Designing an antibody against ribosomal protein eL19

The starting design is an antibody Fv, a heavy and a light variable domain, with no reliably predicted position on its target. That target is an eL19 domain-containing protein of the large ribosomal subunit, from the Leotiomyceta fungi. All structures and binding effects described here are computed, and none has been measured.

Target sequence: MRRQRVLRRLLVKYRASGKIDKHLYHELYHLSKGNTFKHKRALVEHIHRAKAEKQRERLLKDEMDAKRARTKAARERKLERAAAKKSALLEEAEE

Starting design: VH: QVQLVQSGAEVKKPGSSVKVSCKASGGSLFAGLNVISWVRQAPGQGLEWMGGILPIFGITNYAQKFQGRVTITADESTSTAYMELSSLRSEDTAVYYCARYVLGSPMDVWGQGTTVTVSS VL: DIQMTQSPSSVSTSVGDRVTITCRASQDIDDYLAWYQQKPGKAPKLLIYDADSLQSGVPSRFSGSGSGTDFTLTISTLQPEDFATYYCQQYYIKPFTFGGGTKVDIK

Structure prediction before any mutation:
């Protein structure tokens, strides 16, 4: 009873501060309803490992998204230069 | 990267039991918040979740349909999970998969499957 | 238990086509939905998690959308390797449950 309430308060605090996402919070909350977590420190350690792994995954995704954005921007600049060159050649021909 | 390797195919008689193993390599089942689930697929049918274990805490959950017939365990020294299904019936003929998920996520690593045939 | 209803049960289509598969949950599951691809004799492979997030290593032609009870998997330009059976799965509350599957076949 008291152990469960302490663990649920910790989970609420961690969710509010962004240390765990909603999906991890949801599953941990349901697990904490039983007397399944006997050691608060063990739970905290596992949360930190899971967070570190998620941070690494997010950094890799951000790198991939940034690469896609640079490639798209480069392609758009290439198309703009080609259009400008065509316009310049057409102006030159009117003389 | 974690890989799951399952034990080989089995042919069983009705009323007997089967125990399928699922060995992790490239990582430990007891690391982090890994959960090992068991999912079966009867011939030509869809997927059915049977239950799972969170090995670091020894927490098990079973689908109601299998409660009383299924036992899921894990062994830290070998990094192996086991699923035992008792009182086998012909309807239990299926491919049995183990799959890993991290708490809060869906199953991202699957074993190759173990065919269990129950025939009289 | 949460029942997952998938449609269509099969679709006959051609390389290059856009394919849309739907999945309906019997109650609100927020975004706790995954899509899997399965080829004959093989284990399922995770494609989409959290309804709309693409799993690492999955081609960008796959996308997911929806929340609550109605969800969609879209393959924007079907490739030869995409002929398979597709399953949705909820992981909001145990027991976890799957849709009945959608078989995508060559026309």
């Amino acid at each position: 009873m008291r152990r469960q309430r302490v663990l649920r308060r910790l989970l609420v605090k961690y969710r509010a501060s962004g240390k765990i996402d909603k999906h991890l919070y949801h599953e941990l909350y349901h697990l904490s309803k039983g007397n399944t977590f006997k050691h608060k420190r063990a739970l905290v350690e596992h949360i930190h490992r899971a967070k570190a792994e998620k941070q690494r995954e997010r950094l890799l995704k951000d790198e991939m998204d940034a690469k896609r954005a640079r490639t798209k921007a480069a392609r758009e600049r290439k198309l703009e230069r080609a259009a400008a060159k065509k316009s310049a050649l057409l102006e030159e021909a009117e003389e | 990267q974690v890989q799951l390797v399952q034990s080989g195919a089995e042919v069983k008689k009705p009323g007997s039991s089967v125990k399928v193993s699922c060995k992790a390599s490239g990582g430990s089942l007891f690391a982090g918040l890994n959960v090992i689930s068991w999912v079966r697929q009867a011939p030509g049918q869809g997927l059915e979740w049977m239950g799972g274990i969170l090995p670091i805490f020894g927490i098990t959950n079973y689908a109601q349909k299998f409660q009383g017939r299924v036992t899921i365990t894990a062994d830290e020294s070998t990094s192996t999970a086991y699923m035992e299904l008792s009182s086998l019936r012909s309807e239990d003929t299926a491919v049995y998969y183990c799959a890993r998920y991290v708490l809060g996520s869906p199953m991202d690593v699957w074993g190759q499957g173990t065919t269990v045939t129950v025939s009289s | 238990d949460i029942q997952m209803t998938q449609s269509p049960s099969s679709v006959s289509t051609s390389v290059g086509d856009r394919v849309t598969i739907t999945c309906r949950a019997s109650q609100d599951i927020d975004d706790y939905l995954a899509w899997y691809q399965q080829k004959p004799g093989k284990a399922p492979k995770l494609l989409i998690y959290d309804a709309d997030s693409l799993q690492s290593g999955v081609p960008s032609r796959f996308s997911g959308s929806g929340s609550g009870t109605d969800f969609t998997l879209t393959i924007s330009t079907l490739q030869p390797e995409d002929f398979a059976t597709y399953y949705c799965q909820q992981y909001y509350i145990k027991p976890f449950t799957f849709g009945g599957g959608t078989k995508v076949d060559i026309k």

Residues are numbered sequentially along each chain, and antibody residues are labelled heavy or light. Each trial mutates the baseline, the best design so far, and is compared with it.

Trial 1 changes heavy Tyr101 to Lys in CDR-H3 and light Asp31 to Ser in CDR-L1. Without a settled pose, neither old residue has known contacts. Predicted affinity falls, and the mutant's placement is also uncertain.

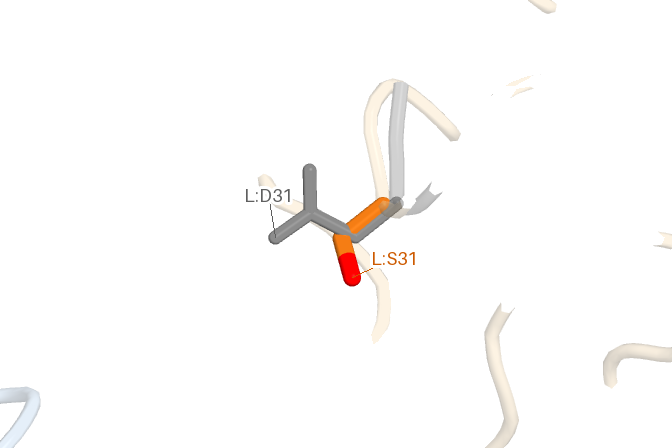
Light Asp31 to Ser, with the old binder overlaid on the new pose and no target residue near enough to draw; close-ups show old side chains gray, new ones orange and target residues blue. Each close-up shows one of several predicted models, with close polar atoms joined by dashes; a bond that most other predictions lack is treated as absent in the text.

Trial 2 makes two mutations in CDR-L3, light Tyr92 to Ala and light Lys94 to Tyr, removing one aromatic ring and adding another. The result is expected to be a weaker binder, again without a dependable pose.

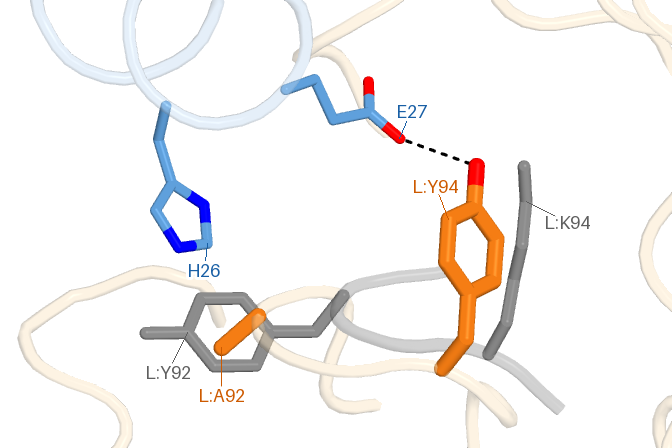
Light Tyr92 to Ala and Lys94 to Tyr, with target His26 and Glu27.

Trial 3 is conservative: light Asp30 to Glu lengthens an acid in CDR-L1, and light Tyr92 to Phe removes a hydroxyl. Predicted binding is reduced, with no trustworthy contacts to explain why.

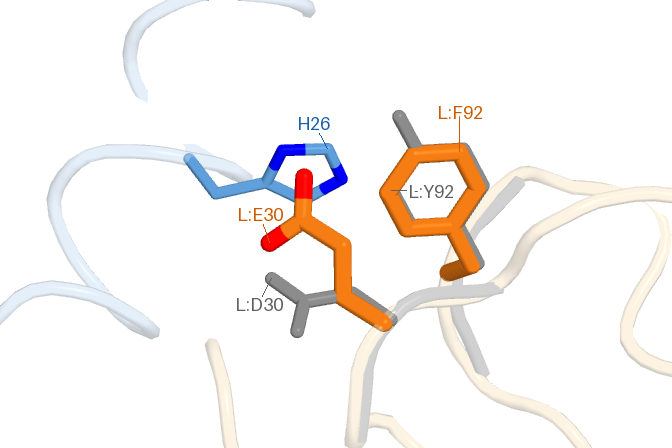
Light Asp30 to Glu and Tyr92 to Phe near target His26, with the old binder overlaid.

Trial 4 combines heavy Leu33 to Val in CDR-H1, heavy Phe57 to His in CDR-H2, light Asp30 to Thr, and light Asp50 to Thr in CDR-L2. This set, which removes two negative charges, is expected to hurt. The pose stays unresolved.

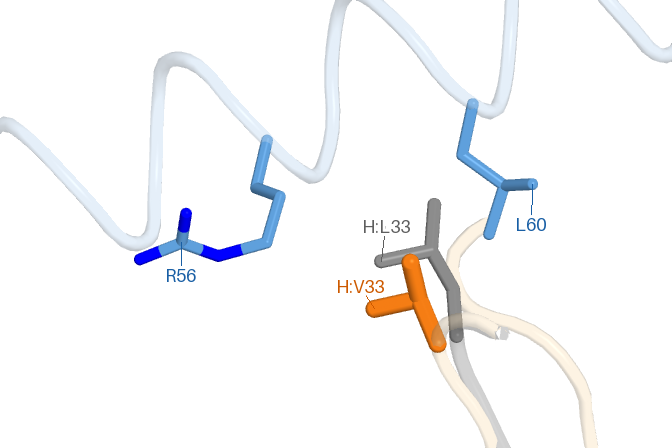
Heavy Leu33 to Val near target Arg56 and Leu60, with the old binder overlaid.

Trial 5 changes heavy Gly32 to Arg, heavy Leu33 to Ser, heavy Gly104 to Val and light Tyr92 to Asp. Two flexible glycines thus gain side chains. Predicted affinity falls, and no clear interface emerges.

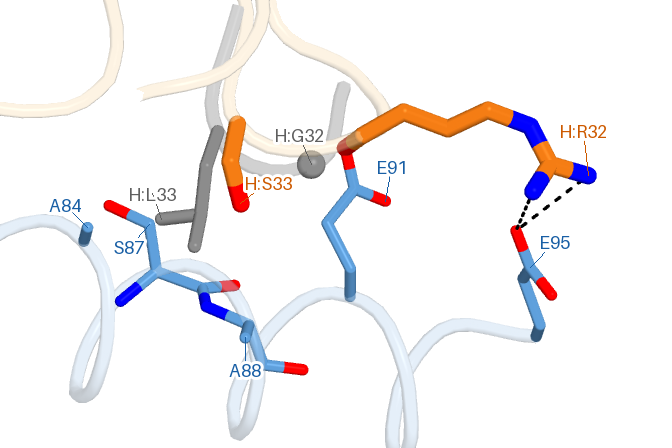
Heavy Gly32 to Arg and Leu33 to Ser near target Ala84, Ser87, Ala88, Glu91 and Glu95, with the old binder overlaid.

Trial 6 shifts an aromatic ring along CDR-L1 through light Asp31 to Tyr and light Tyr32 to Leu. The pair is expected to reduce affinity, and the antibody still has no definite site.

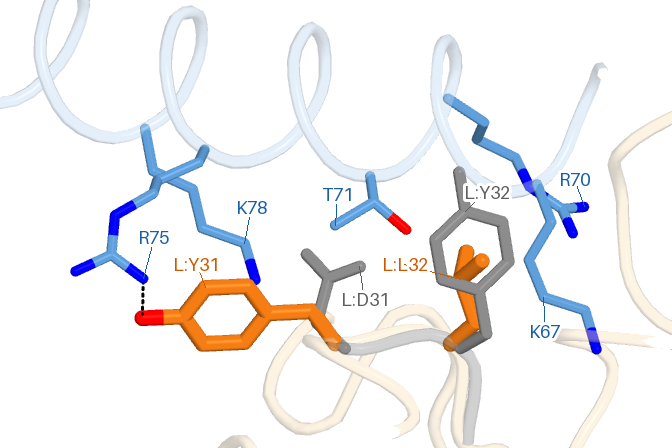
Light Asp31 to Tyr and Tyr32 to Leu near target Lys67, Arg70, Thr71, Arg75 and Lys78, with the old binder overlaid.

Trial 7 alters neighbors in CDR-H3, heavy Leu103 to Met and heavy Gly104 to Asp. A weaker binder is predicted, its position too uncertain to interpret.

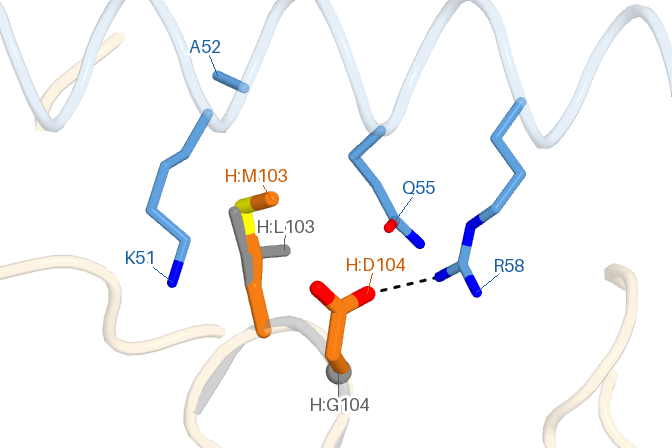
Heavy Leu103 to Met and Gly104 to Asp near target Lys51, Ala52, Gln55 and Arg58, with the old binder overlaid.

Trial 8 exchanges one ring for another twice, with heavy Phe57 to Tyr and heavy Tyr101 to His. Predicted binding is reduced, and the pose remains in doubt.

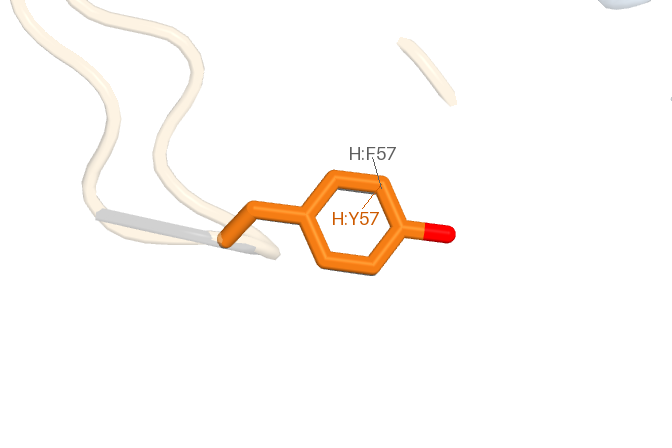
Heavy Phe57 to Tyr, with the old binder overlaid and no target residue within drawing range.

Trial 9 pairs heavy Tyr101 to Pro, which constrains the backbone, with light Tyr92 to Trp, which enlarges the ring. Together they are expected to hurt, for reasons the unsettled model cannot show.

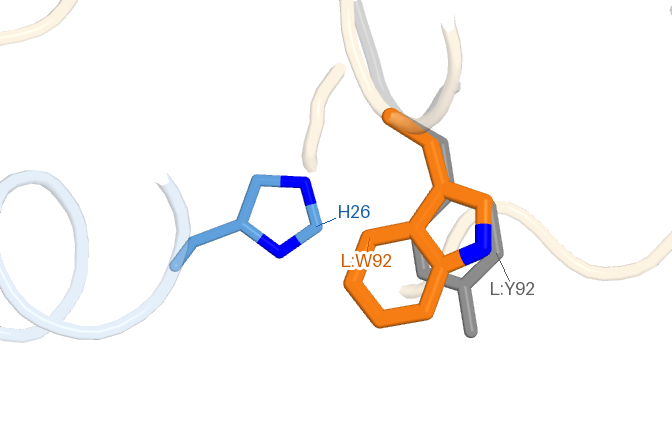
Light Tyr92 to Trp near target His26, with the old binder overlaid.

Trial 10 changes heavy Phe57 to Met and heavy Leu103 to Tyr, reshaping two hydrophobic side chains. Predicted affinity drops, with no firm placement.

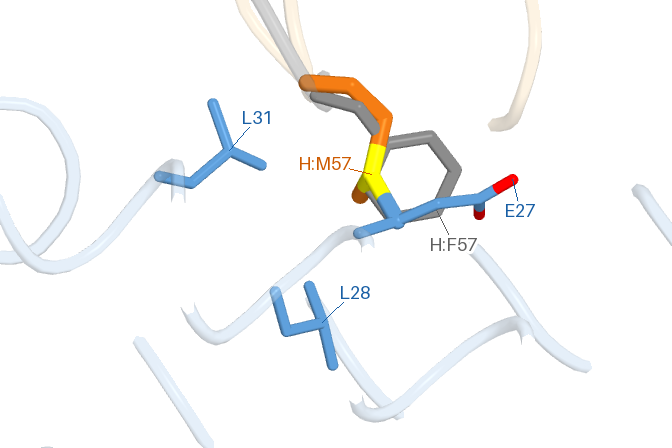
Heavy Phe57 to Met near target Glu27, Leu28 and Leu31, with the old binder overlaid.

Trial 11 brings together heavy Ile59 to Val in CDR-H2, heavy Tyr101 to Phe, heavy Leu103 to Ser and light Asp30 to Asn. This is expected to be a weaker binder, and its contacts cannot be assigned. Grouped mutations without a pose say little about any single residue.

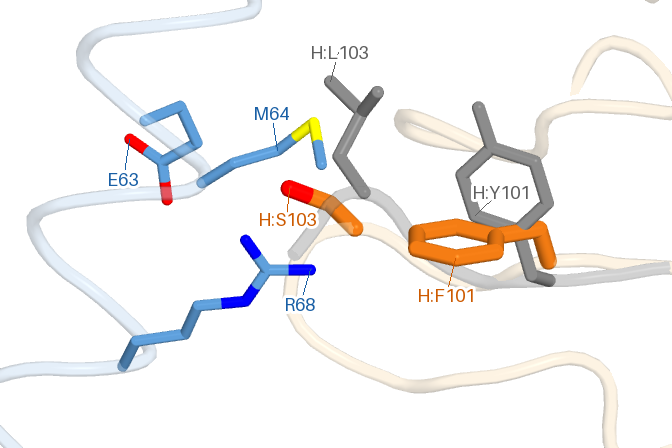
Heavy Tyr101 to Phe and Leu103 to Ser near target Glu63, Met64 and Arg68, with the old binder overlaid.

Trial 12 changes heavy Ala31 to Arg in CDR-H1 and light Asp50 to His, both at positions without known contacts. Predicted affinity rises, and the pair enters the baseline. A pose can now be read: light His50 packs against target His23 and hydrogen bonds to it, while heavy Arg31 makes no consistent contact. A ring that also forms hydrogen bonds may suit His23 better than Asp or the earlier Thr, although the two mutations are not tested separately.

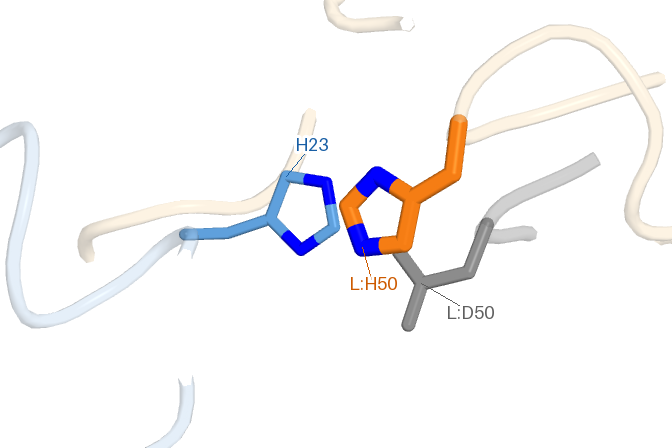
Light Asp50 to His, with target His23.

Trial 13 changes heavy Gly32 to Pro and heavy Val102 to Trp in CDR-H3. Neither old residue touches the target consistently. Predicted binding is greatly improved, and both mutations are kept. Heavy Pro32 lies against target His46, Arg49, Ala50 and Glu53. Heavy Trp102 covers target Ala50, Glu53 and Lys54 and hydrogen bonds to Glu57. Nearby, heavy Arg31 gains a salt bridge to target Glu57, and heavy Leu33 now packs against target His46 and Ile47.

The likely reason is that two idle positions now cover one face of a helix, where the small Ala50 leaves room for rings. Proline may also stiffen CDR-H1 and position its neighbors. The credit belongs to the pair.

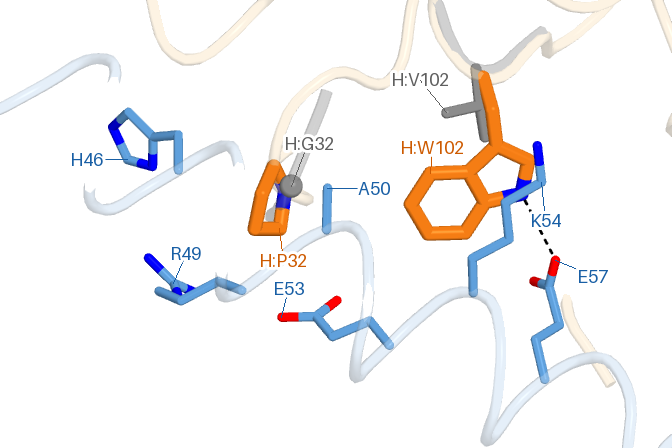
Heavy Gly32 to Pro and Val102 to Trp, with target His46, Arg49, Ala50, Glu53, Lys54 and Glu57.

Trial 14 changes heavy Ile59 to Thr, heavy Gly104 to His, heavy Ser105 to Asp and light Ser56 to Glu in CDR-L2. In the baseline, heavy Ile59 packs against target Thr36 and Phe37, the heavy Gly104 backbone hydrogen bonds to target Glu27, and heavy Ser105 bonds to target Lys54. Light Ser56 rests on target Lys61, bonds to it through the backbone, and also hydrogen bonds to Asp62 and Asp65. Predicted affinity falls sharply, so the baseline stands.

Light Glu56 still touches Lys61 but loses the hydrogen bonds and puts negative charge beside both aspartates. Heavy Thr59 only grazes Thr36. Heavy His104 trades the backbone bond for packing against target His23, Leu24 and Glu27. Heavy Leu33 loses target Leu24 and Ile47, and heavy Tyr101 loses its bond to Glu27. Repulsion and disturbed packing probably outweigh the gains: a salt bridge from heavy Asp105 to Lys54, and contacts from heavy Phe57 to Thr36 and light Asp31 to His23.

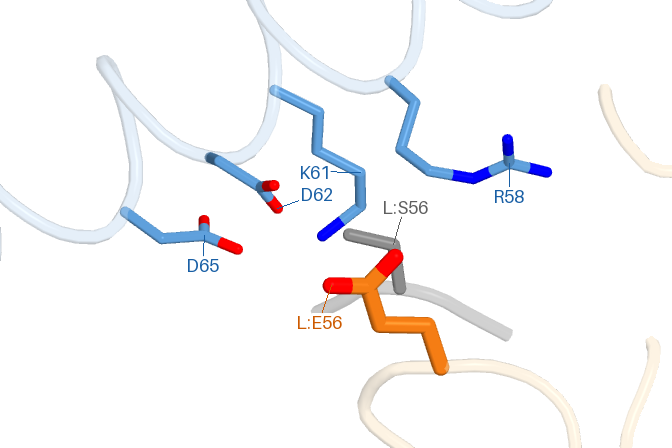
Light Ser56 to Glu, with target Arg58, Lys61, Asp62 and Asp65.

Trial 15 changes heavy Phe57 to His, heavy Tyr101 to Arg, light Tyr91 to Arg in CDR-L3 and light Tyr92 to Thr. Beforehand, heavy Phe57 packs against target Phe37 and His46, and heavy Tyr101 hydrogen bonds to target Glu27. Light Tyr91 has no stable contact, while light Tyr92 leans on target His26 and bonds to it through the backbone. The set is expected to enhance affinity and becomes the baseline.

Heavy His57 keeps the packing and adds a hydrogen bond to His46. Heavy Arg101 forms a salt bridge with Glu27, as light Lys94 loses its own. Light Arg91 only brushes Glu27, and light Thr92 keeps the backbone bond without the packing. The new polar contacts plausibly explain the gain, but none is isolated. Context seems to matter, since heavy His57 and a positive charge at heavy 101 each appeared earlier in unfavorable combinations that lacked a pose.

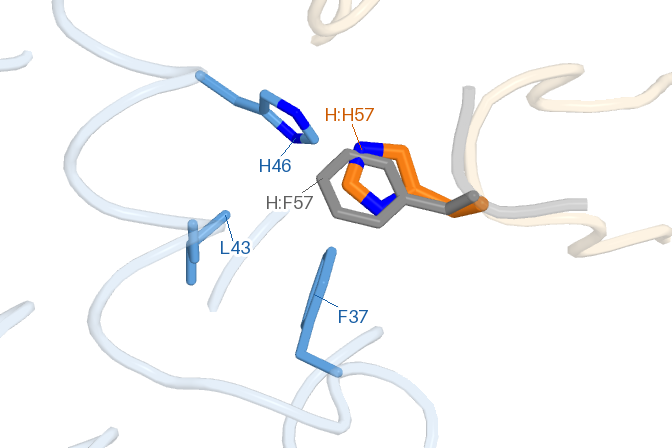
Heavy Phe57 to His, with target Phe37, Leu43 and His46.

The best design overall carries the mutations of trials 12, 13 and 15. It is predicted to bind far better than the start, with moderate confidence in the modelled interface.

Final design: VH: QVQLVQSGAEVKKPGSSVKVSCKASGGSLFRPLNVISWVRQAPGQGLEWMGGILPIHGITNYAQKFQGRVTITADESTSTAYMELSSLRSEDTAVYYCARRWLGSPMDVWGQGTTVTVSS VL: DIQMTQSPSSVSTSVGDRVTITCRASQDIDDYLAWYQQKPGKAPKLLIYHADSLQSGVPSRFSGSGSGTDFTLTISTLQPEDFATYYCQQRTIKPFTFGGGTKVDIK

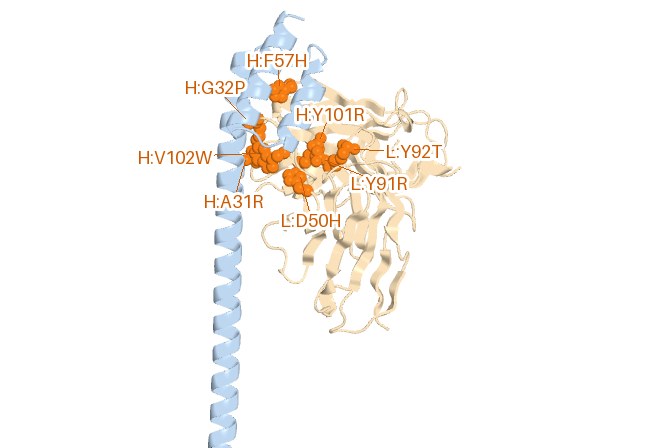
The final complex, with the target pale blue, the antibody pale orange and side chains that differ from the start as orange spheres.

The predictions favor a binder that packs closely against the target's helices. Heavy Pro32 and Trp102, the pair with the largest predicted gain, place rings around target Ala50. Hydrophobic side chains suit the other packing sites: heavy Leu33 against target Leu24 and Ile47, heavy Leu103 against Leu24, Leu28 and Leu31, and heavy Ile59 against the Thr36 and Phe37 loop. Target histidines appear to suit rings that can also hydrogen bond, with light His50 at His23, heavy His57 at His46, and light Tyr32 packing against His23 and His26.

Charges are best matched locally in these models. Heavy Arg31 pairs with target Glu53 and Glu57, heavy Arg100 with Glu57, and heavy Arg101 with Glu27, while light Asp30 and Asp31 pair with target Lys22. Heavy Asp108 remains near Glu57, a possible repulsion that is untested. The predictions favor keeping glycine at heavy 104 and a small, neutral hydrogen-bonding residue at light 56. Though the evidence comes from grouped mutations, they argue against bulk at heavy 104, a smaller polar side chain at heavy 59, and an acid facing target Asp62 and Asp65.